Biochemist: The target is the ATP-dependent Clp protease proteolytic subunit from Bacillota.

Target sequence: MKGKKFWQFKAQDNNSTVGELMLYGDISEYSWWGDDVTPKQFKEDLDALGDITELNIYINSGGGDVFAGQAIHSMLKRHSATKIVYIDGLAASIASVIAMAGDKIIMPKNAMMMVHKCWTIAIGNADDMRKMADDMDKIDESIIATYADKTGLDKDDIIELMTDETWMTAQDALDYGFADEIEESKQVAASMRNGLLLINGQQMDVSRFQNVPEFPKVKKPTRARAEPVPPEPEPEPDNQAVQIAKAKLMLELEL

Starting minibinder: GSRVRIDRERLRRADGGREYEIYRLVADDDDDPDDELYFFLAGLDQLSPAFRERIFDFLEYLETLSPSEFREFVRRFRHRIRM

This is the structural model for those sequences.
Amino acid sequence: MKGKKFWQFKAQDNNSTVGELMLYGDISEYSWWGDDVTPKQFKEDLDALGDITELNIYINSGGGDVFAGQAIHSMLKRHSATKIVYIDGLAASIASVIAMAGDKIIMPKNAMMMVHKCWTIAIGNADDMRKMADDMDKIDESIIATYADKTGLDKDDIIELMTDETWMTAQDALDYGFADEIEESKQVAASMRNGLLLINGQQMDVSRFQNVPEFPKVKKPTRARAEPVPPEPEPEPDNQAVQIAKAKLMLELEL
Amino acid sequence: GSRVRIDRERLRRADGGREYEIYRLVADDDDDPDDELYFFLAGLDQLSPAFRERIFDFLEYLETLSPSEFREFVRRFRHRIRM
């Protein structure tokens, strides 16, 4: 099964020189067993906007595939349009790297950013393992450089933030230099249920992360205004739940 | 063919400042060192304990595959580096 397209481009309704890009959900390749088509498809869609002078980029994502994200970052950075990034709820992991392509990065007061190091599962012989270890170090160096270029922080400070899995409020991101402006009037609706984070209607599996905070609250969620949200039931383990969890893990790894 | 199993003697190594674990894949009736395959797990310290447990559950699932199913999995498996 091919994955969902996580990006959408369009021209702004009243101004054809302004493009819009939505990056919502998992930054994925379409198929782990097929072609790596995401970078090619993304470039075609970007080019189809024509001669835009400004690109507004809306991000709400927990991260995903590193190479897909790095390719997107590079394509956006290289594009001549002025890039304005809006963090609609969450820019975590490789999604925060993509955000660094912005000439200006704007966060609502209760949005969040997260930085950490990458991970992998690989299979191969001993030579493959040595090469993979080398490749992981080079990827870390590339990501560190991207964050350092935006923030001006020392490499060692970036490494510490990434190693710790650092979750940043909008103010934290501004103070570190990961964000340029806080948008006071915008609100983010967020709730957590069984390791799934719902932000502005986008469902994200954050169960893999270690330091997931409570999200800042500004207003009660829309669902809570009409009726109280029932207490979330405790998970009950059983053989069915184990099989569902294994199937979910296999789908998520889609390695 | 014999069913393949995953030898879970974890080899913890530091290389270039990153730590990783290696798991050896063993066929019950064919233990040729020149043909050894390994799982390489890097960045486990970046993952929650619950998610690490799910990764190990996935490895257990692979041990339930027939030899032909396992070889097909290995042939098709393309690692992704994620974040």

Structural biologist: All structures and binding outcomes here are computed predictions, not measurements.

Biochemist: What happens with binder leucine 25 to phenylalanine and phenylalanine 40 to aspartate?

Structural biologist: Predicted affinity is far lower. Phe40 lies against target Thr120, Ala122, Met129, Met132 and Ala133, whereas aspartate keeps only Met129 and the backbone hydrogen bond to Ala122. A charge probably suits this nonpolar patch poorly, though position 25 also loses target Ile123.

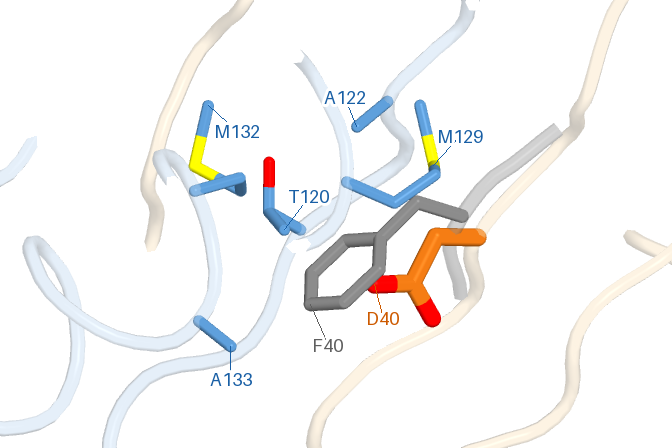
Phenylalanine 40 (gray) to aspartate (orange), with target Met129 and Met132 in blue. Only one of the repeated predictions is pictured each time, with dashes for its possible hydrogen bonds; the discussion ignores those that don't recur across predictions.

Biochemist: And arginine 78 to tyrosine with methionine 83 to tyrosine?

Structural biologist: The predicted effect is negative. Met83 sits among target Val66, Ile94 and Ile143. Tyrosine adds hydrogen bonds there, including to Tyr147, and position 78 stays peripheral, so these contacts don't explain the decline.

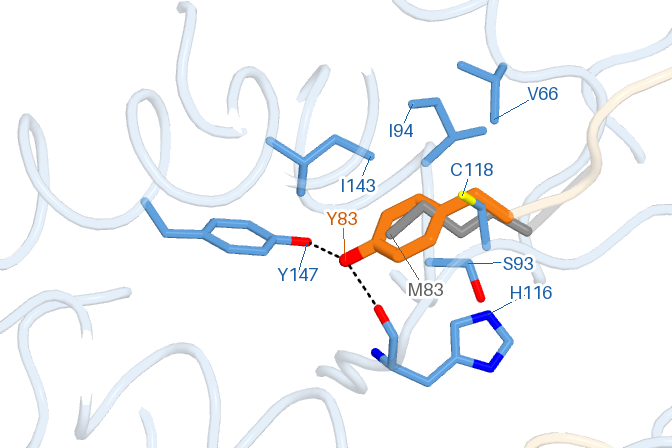
Methionine 83 to tyrosine, with target Val66, Ile94 and Tyr147.

Biochemist: What about phenylalanine 40 to methionine and arginine 54 to glutamate?

Structural biologist: Predicted affinity is about the same. Methionine retains target Met129 and Met132, plausibly an adequate nonpolar substitute. Helix position 54 gives up its hydrogen bond to target Ser207 and salt bridge with Glu252. The parent sequence stays.

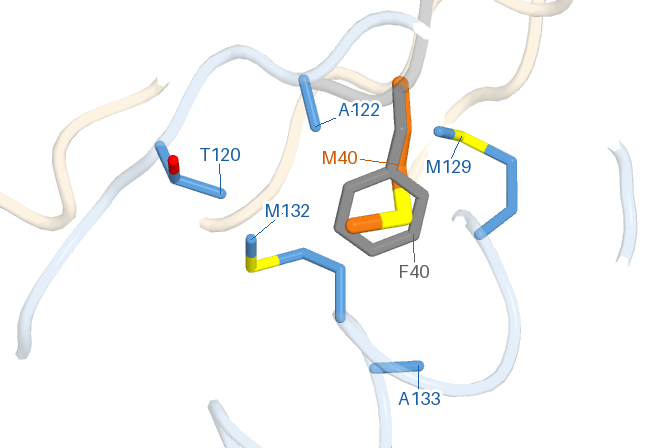
Phenylalanine 40 to methionine, with target Met129 and Met132.

Biochemist: Arginine 18 to glycine, phenylalanine 40 to tryptophan, arginine 76 to tyrosine and arginine 80 to serine?

Structural biologist: This variant is predicted to weaken binding. Trp40 additionally reaches target Met136, and Tyr76 meets target Lys246. However, Arg18's salt bridge to target Asp140 and Arg80's to target Asp36 disappear, which may outweigh those gains.

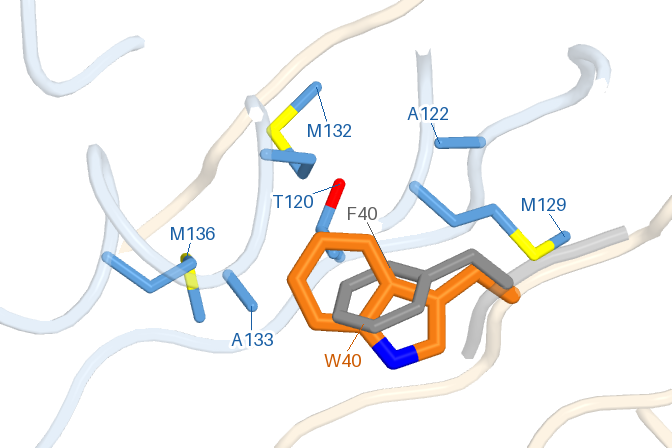
Phenylalanine 40 to tryptophan, with target Met129, Met132 and Met136.

Biochemist: How do tyrosine 38 to methionine and glutamine 46 to glutamate fare?

Structural biologist: Predicted affinity decreases. Met38 preserves tyrosine's contacts, but loop position 46 loses its hydrogen bond to the backbone of target Thr163. Glutamate lacks glutamine's amide donor, which may contribute.

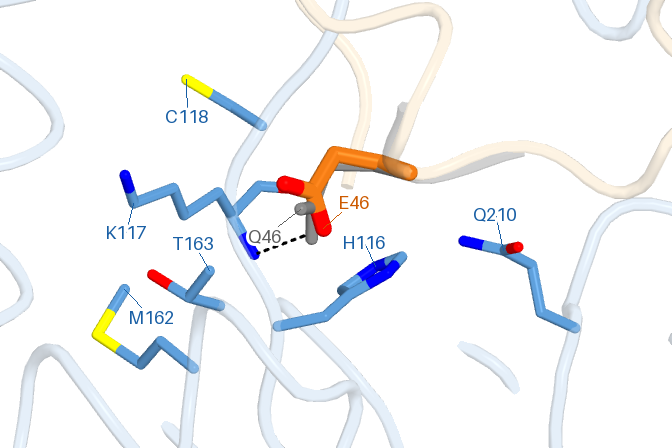
Glutamine 46 to glutamate, with target Lys117 and Thr163.

Biochemist: Phenylalanine 39 to isoleucine, glycine 43 to phenylalanine, arginine 54 to valine and arginine 82 to valine?

Structural biologist: Predicted affinity is lower. Ile39 only grazes target Ile121 and Ile123, where phenylalanine rests, and replacing the arginines removes salt bridges to target Glu252 and Asp26. Phe43 gains target Trp119 and Met136, apparently without compensating.

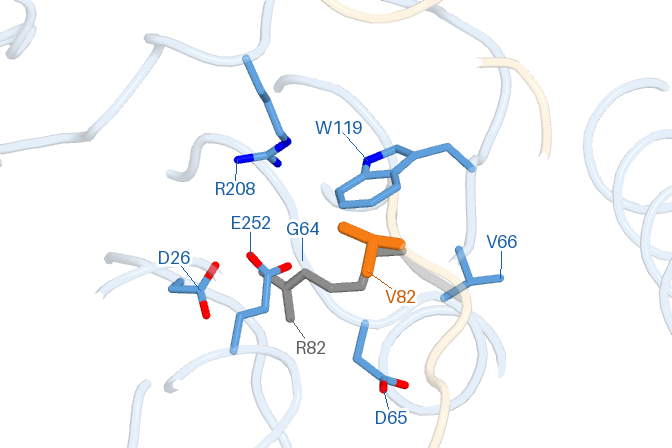
Arginine 82 to valine, with target Asp26 and Trp119.

Biochemist: What of leucine 47 to lysine and phenylalanine 51 to leucine?

Structural biologist: The pair is predicted to weaken binding. Both original side chains touch target Trp119 and neither replacement does, suggesting that this large aromatic ring favors nonpolar cover.

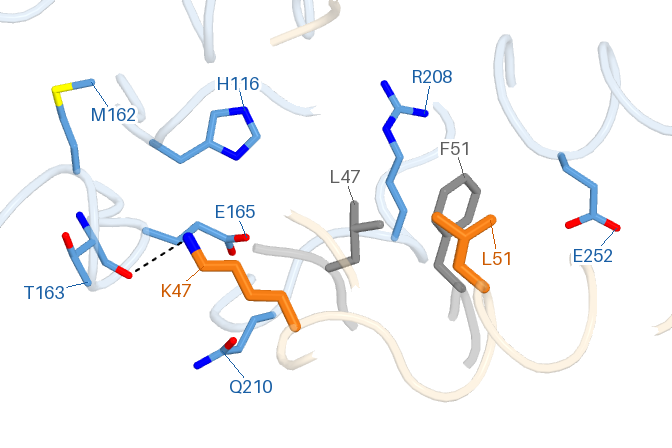
Leucine 47 to lysine and phenylalanine 51 to leucine, with target Arg208 and Gln210.

Biochemist: And aspartate 45 to histidine with phenylalanine 51 to glutamine?

Structural biologist: The predicted effect is strongly negative. Position 45 keeps its backbone hydrogen bond to target Gln210. Gln51 stays against target Arg208 but loses Trp119 and Leu249, so a polar amide may be a poor substitute for the ring.

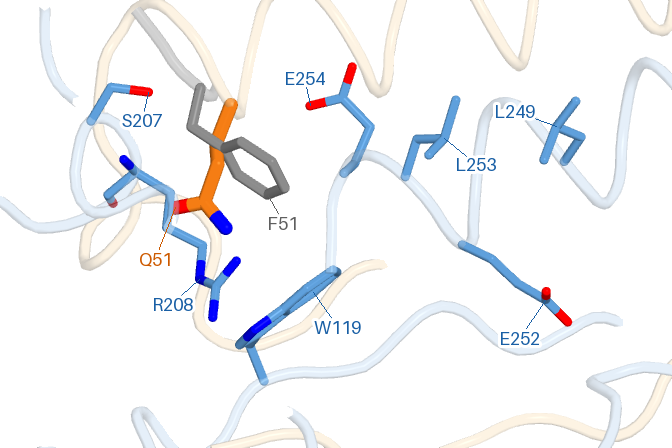
Phenylalanine 51 to glutamine, with target Trp119, Arg208 and Leu249.

Biochemist: Arginine 18 to leucine and leucine 25 to methionine?

Structural biologist: Predicted affinity is essentially unchanged. Leu18 keeps target Met136 while losing the Asp140 salt bridge and the hydrogen bond to Cys118, and Met25 only brushes target Ile123. Arg18's polar contacts therefore seem dispensable here.

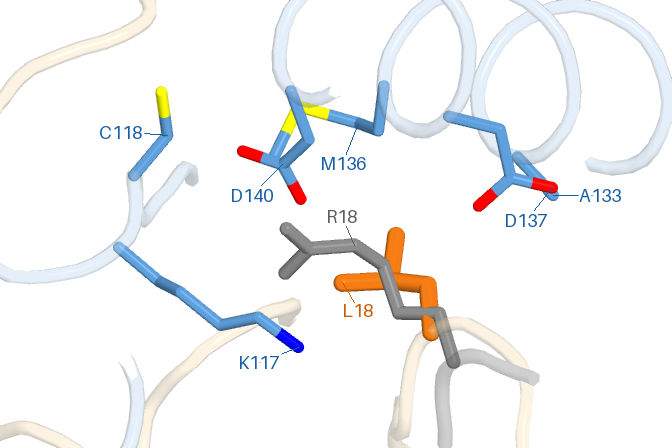
Arginine 18 to leucine, with target Met136 and Asp140.

Biochemist: What about phenylalanine 40 to valine, alanine 42 to isoleucine, isoleucine 55 to leucine and phenylalanine 58 to aspartate?

Structural biologist: Predicted affinity decreases. Ile42 and Leu55 gain contacts, but Val40 no longer reaches target Met132 or Ala133. Position 58 trades target Leu249, Met250, Leu253 and Leu255 for Lys246. Either loss of nonpolar contact could be responsible.

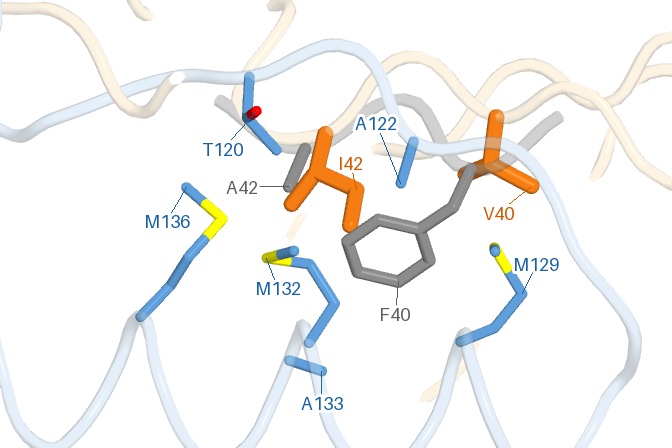
Phenylalanine 40 to valine and alanine 42 to isoleucine, with target Met129, Met132 and Met136.

Biochemist: Leucine 37 to isoleucine, alanine 42 to valine, serine 68 to aspartate and histidine 79 to arginine?

Structural biologist: Together, their predicted effect is negative. Arg79 gains a salt bridge to target Asp135 but leaves Ala122, while Ile37 loosens from target Gly124. Val42 adds target Met136, and position 68 remains outside the interface. No clear cause emerges.

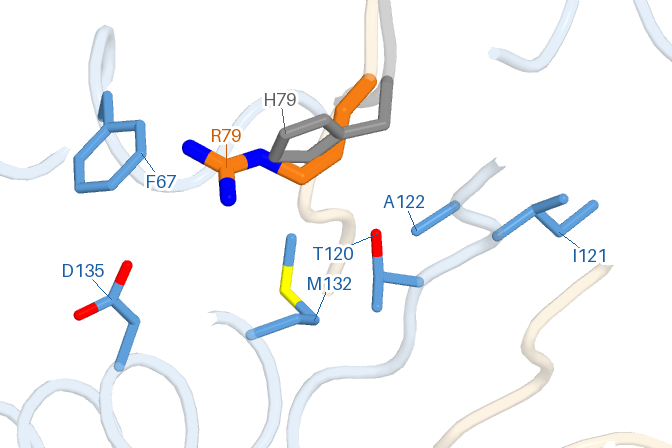
Histidine 79 to arginine, with target Ala122, Met132 and Asp135.

Biochemist: How about leucine 47 to aspartate, arginine 76 to valine, arginine 78 to tryptophan and arginine 82 to asparagine?

Structural biologist: Predicted affinity decreases sharply. Position 47 loses target Trp119, and position 82 loses its salt bridge to target Asp26. The binder also shifts on the target, making individual contributions hard to separate.

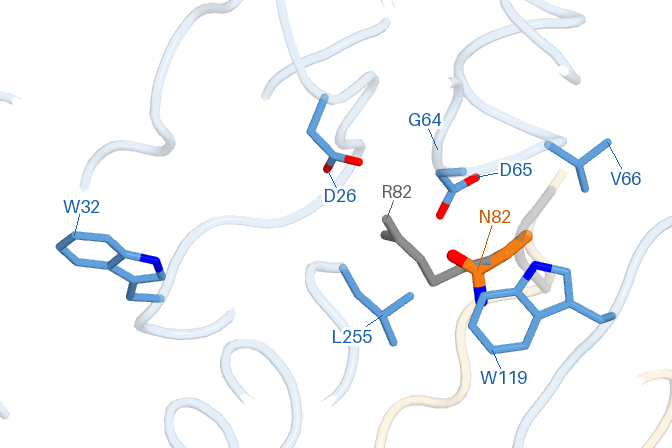
Arginine 82 to asparagine, with target Asp26 and Trp119.

Biochemist: Leucine 37 to serine, aspartate 45 to tyrosine, arginine 78 to aspartate and isoleucine 81 to valine?

Structural biologist: These mutations are predicted to weaken binding. The shorter Val81 keeps target Val66, Phe67 and Ile139 but loses Met136. Ser37 and Asp78 make no lasting contact, while Tyr45 retains its backbone hydrogen bond. A looser fit may be the cost.

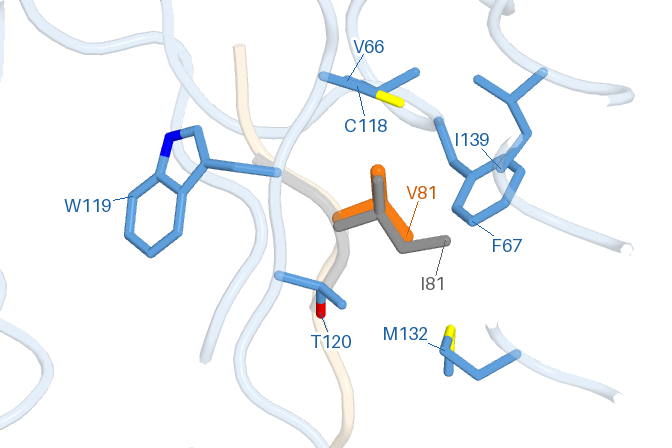
Isoleucine 81 to valine, with target Val66, Phe67 and Ile139.

Biochemist: And aspartate 15 to lysine with phenylalanine 40 to methionine?

Structural biologist: Predicted affinity is higher, and this variant becomes the parent sequence. Met40 again contacts target Met129 and Met132. Unlike aspartate, Lys15 grazes target Asp137, which also gains a salt bridge from binder Arg18. A positive charge near that acidic surface plausibly helps, although neither mutation is tested alone.

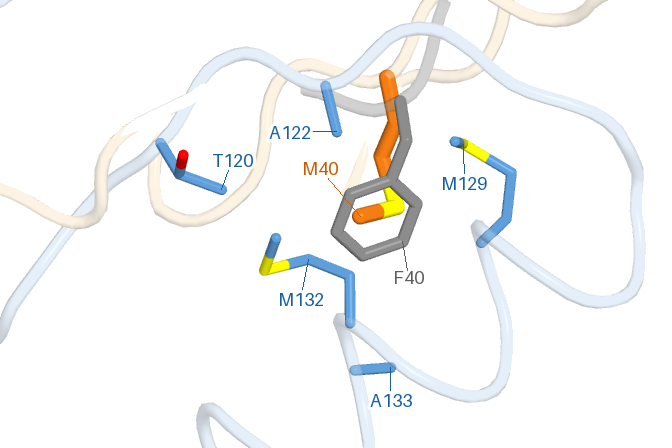
Phenylalanine 40 to methionine, with target Ala122, Met129 and Met132.

Biochemist: What about glycine 16 to asparagine, leucine 37 to tyrosine, leucine 41 to isoleucine and phenylalanine 58 to methionine?

Structural biologist: The combination is predicted to strengthen binding, and all four join the parent sequence. Position 16 exchanges a backbone hydrogen bond to target Lys117 for a side-chain bond to target Asp137. Met58 keeps target Met250 and Leu251 and adds Ile121. Either could help, whereas Tyr37 and Ile41 make only glancing contact.

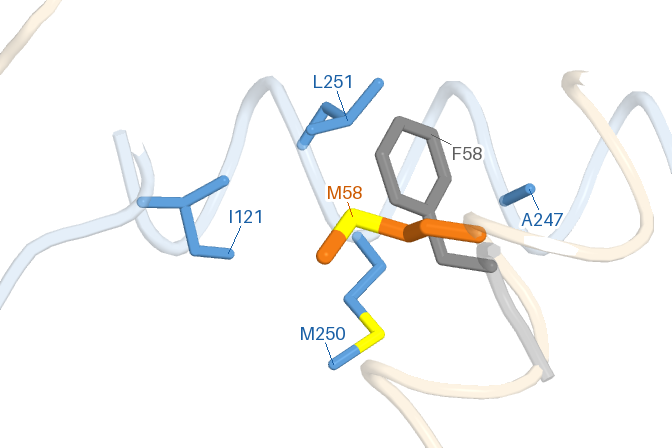
Phenylalanine 58 to methionine, with target Ile121, Met250 and Leu251.

Biochemist: Leucine 11 to glutamate and aspartate 35 to glutamate?

Structural biologist: The predicted effect is roughly neutral, so neither is kept. That fits positions with no consistent target contact before or after.

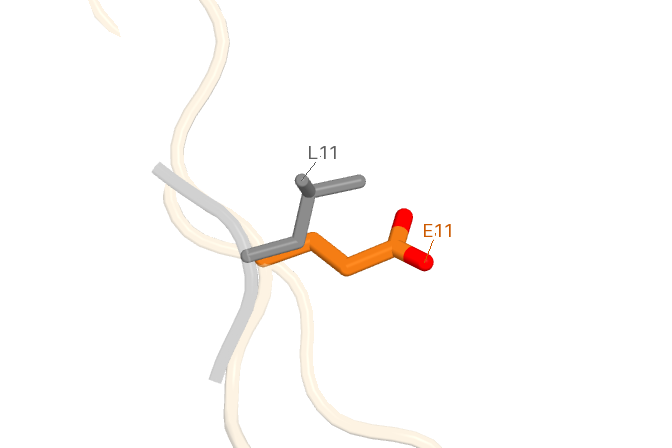
Leucine 11 to glutamate, with no target residue close enough to show.

Biochemist: Which design is best overall?

Structural biologist: It combines aspartate 15 to lysine, glycine 16 to asparagine, leucine 37 to tyrosine, phenylalanine 40 to methionine, leucine 41 to isoleucine and phenylalanine 58 to methionine. Its predicted affinity is far higher than the starting design's, and its interface is confidently modelled.

Final sequence: GSRVRIDRERLRRAKNGREYEIYRLVADDDDDPDDEYYFMIAGLDQLSPAFRERIFDMLEYLETLSPSEFREFVRRFRHRIRM

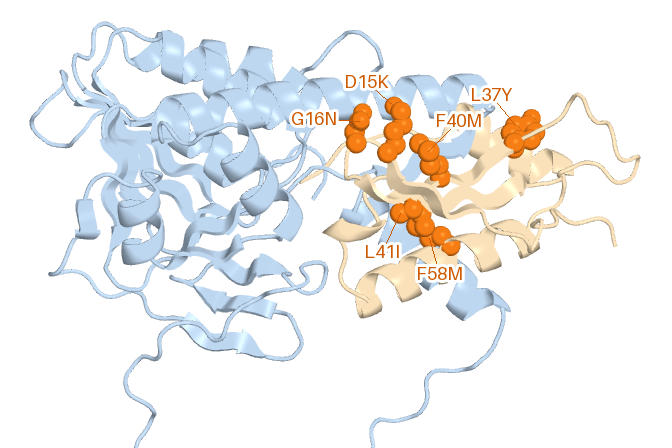
The final complex, with the target pale blue, the binder pale orange and mutated side chains as orange spheres.

Biochemist: What does this target want from a binder?

Structural biologist: The predictions favor backbone pairing of binder positions 38, 40 and 42 with the target strand from Thr120 to Gly124, surrounded by nonpolar side chains. Methionine or phenylalanine at 40 suits target Met129 and Met132, Leu47 and Phe51 cover target Trp119, and Phe39 and Met58 meet target Ile121. At the binder's tail, Ile81 and Met83 nestle around target Val66, while Arg82 pairs with target Asp26. Gln46 supplies a hydrogen-bond donor, and Lys15 and Asn16 offer positive or polar partners for target Asp134 and Asp137.

The predictions disfavor variants with aspartate at 40 or 58, charge at 47, or loss of Phe51 or Arg82, and extra bulk alone is no guarantee of improvement. Because the mutations come in groups, these individual preferences remain inferences.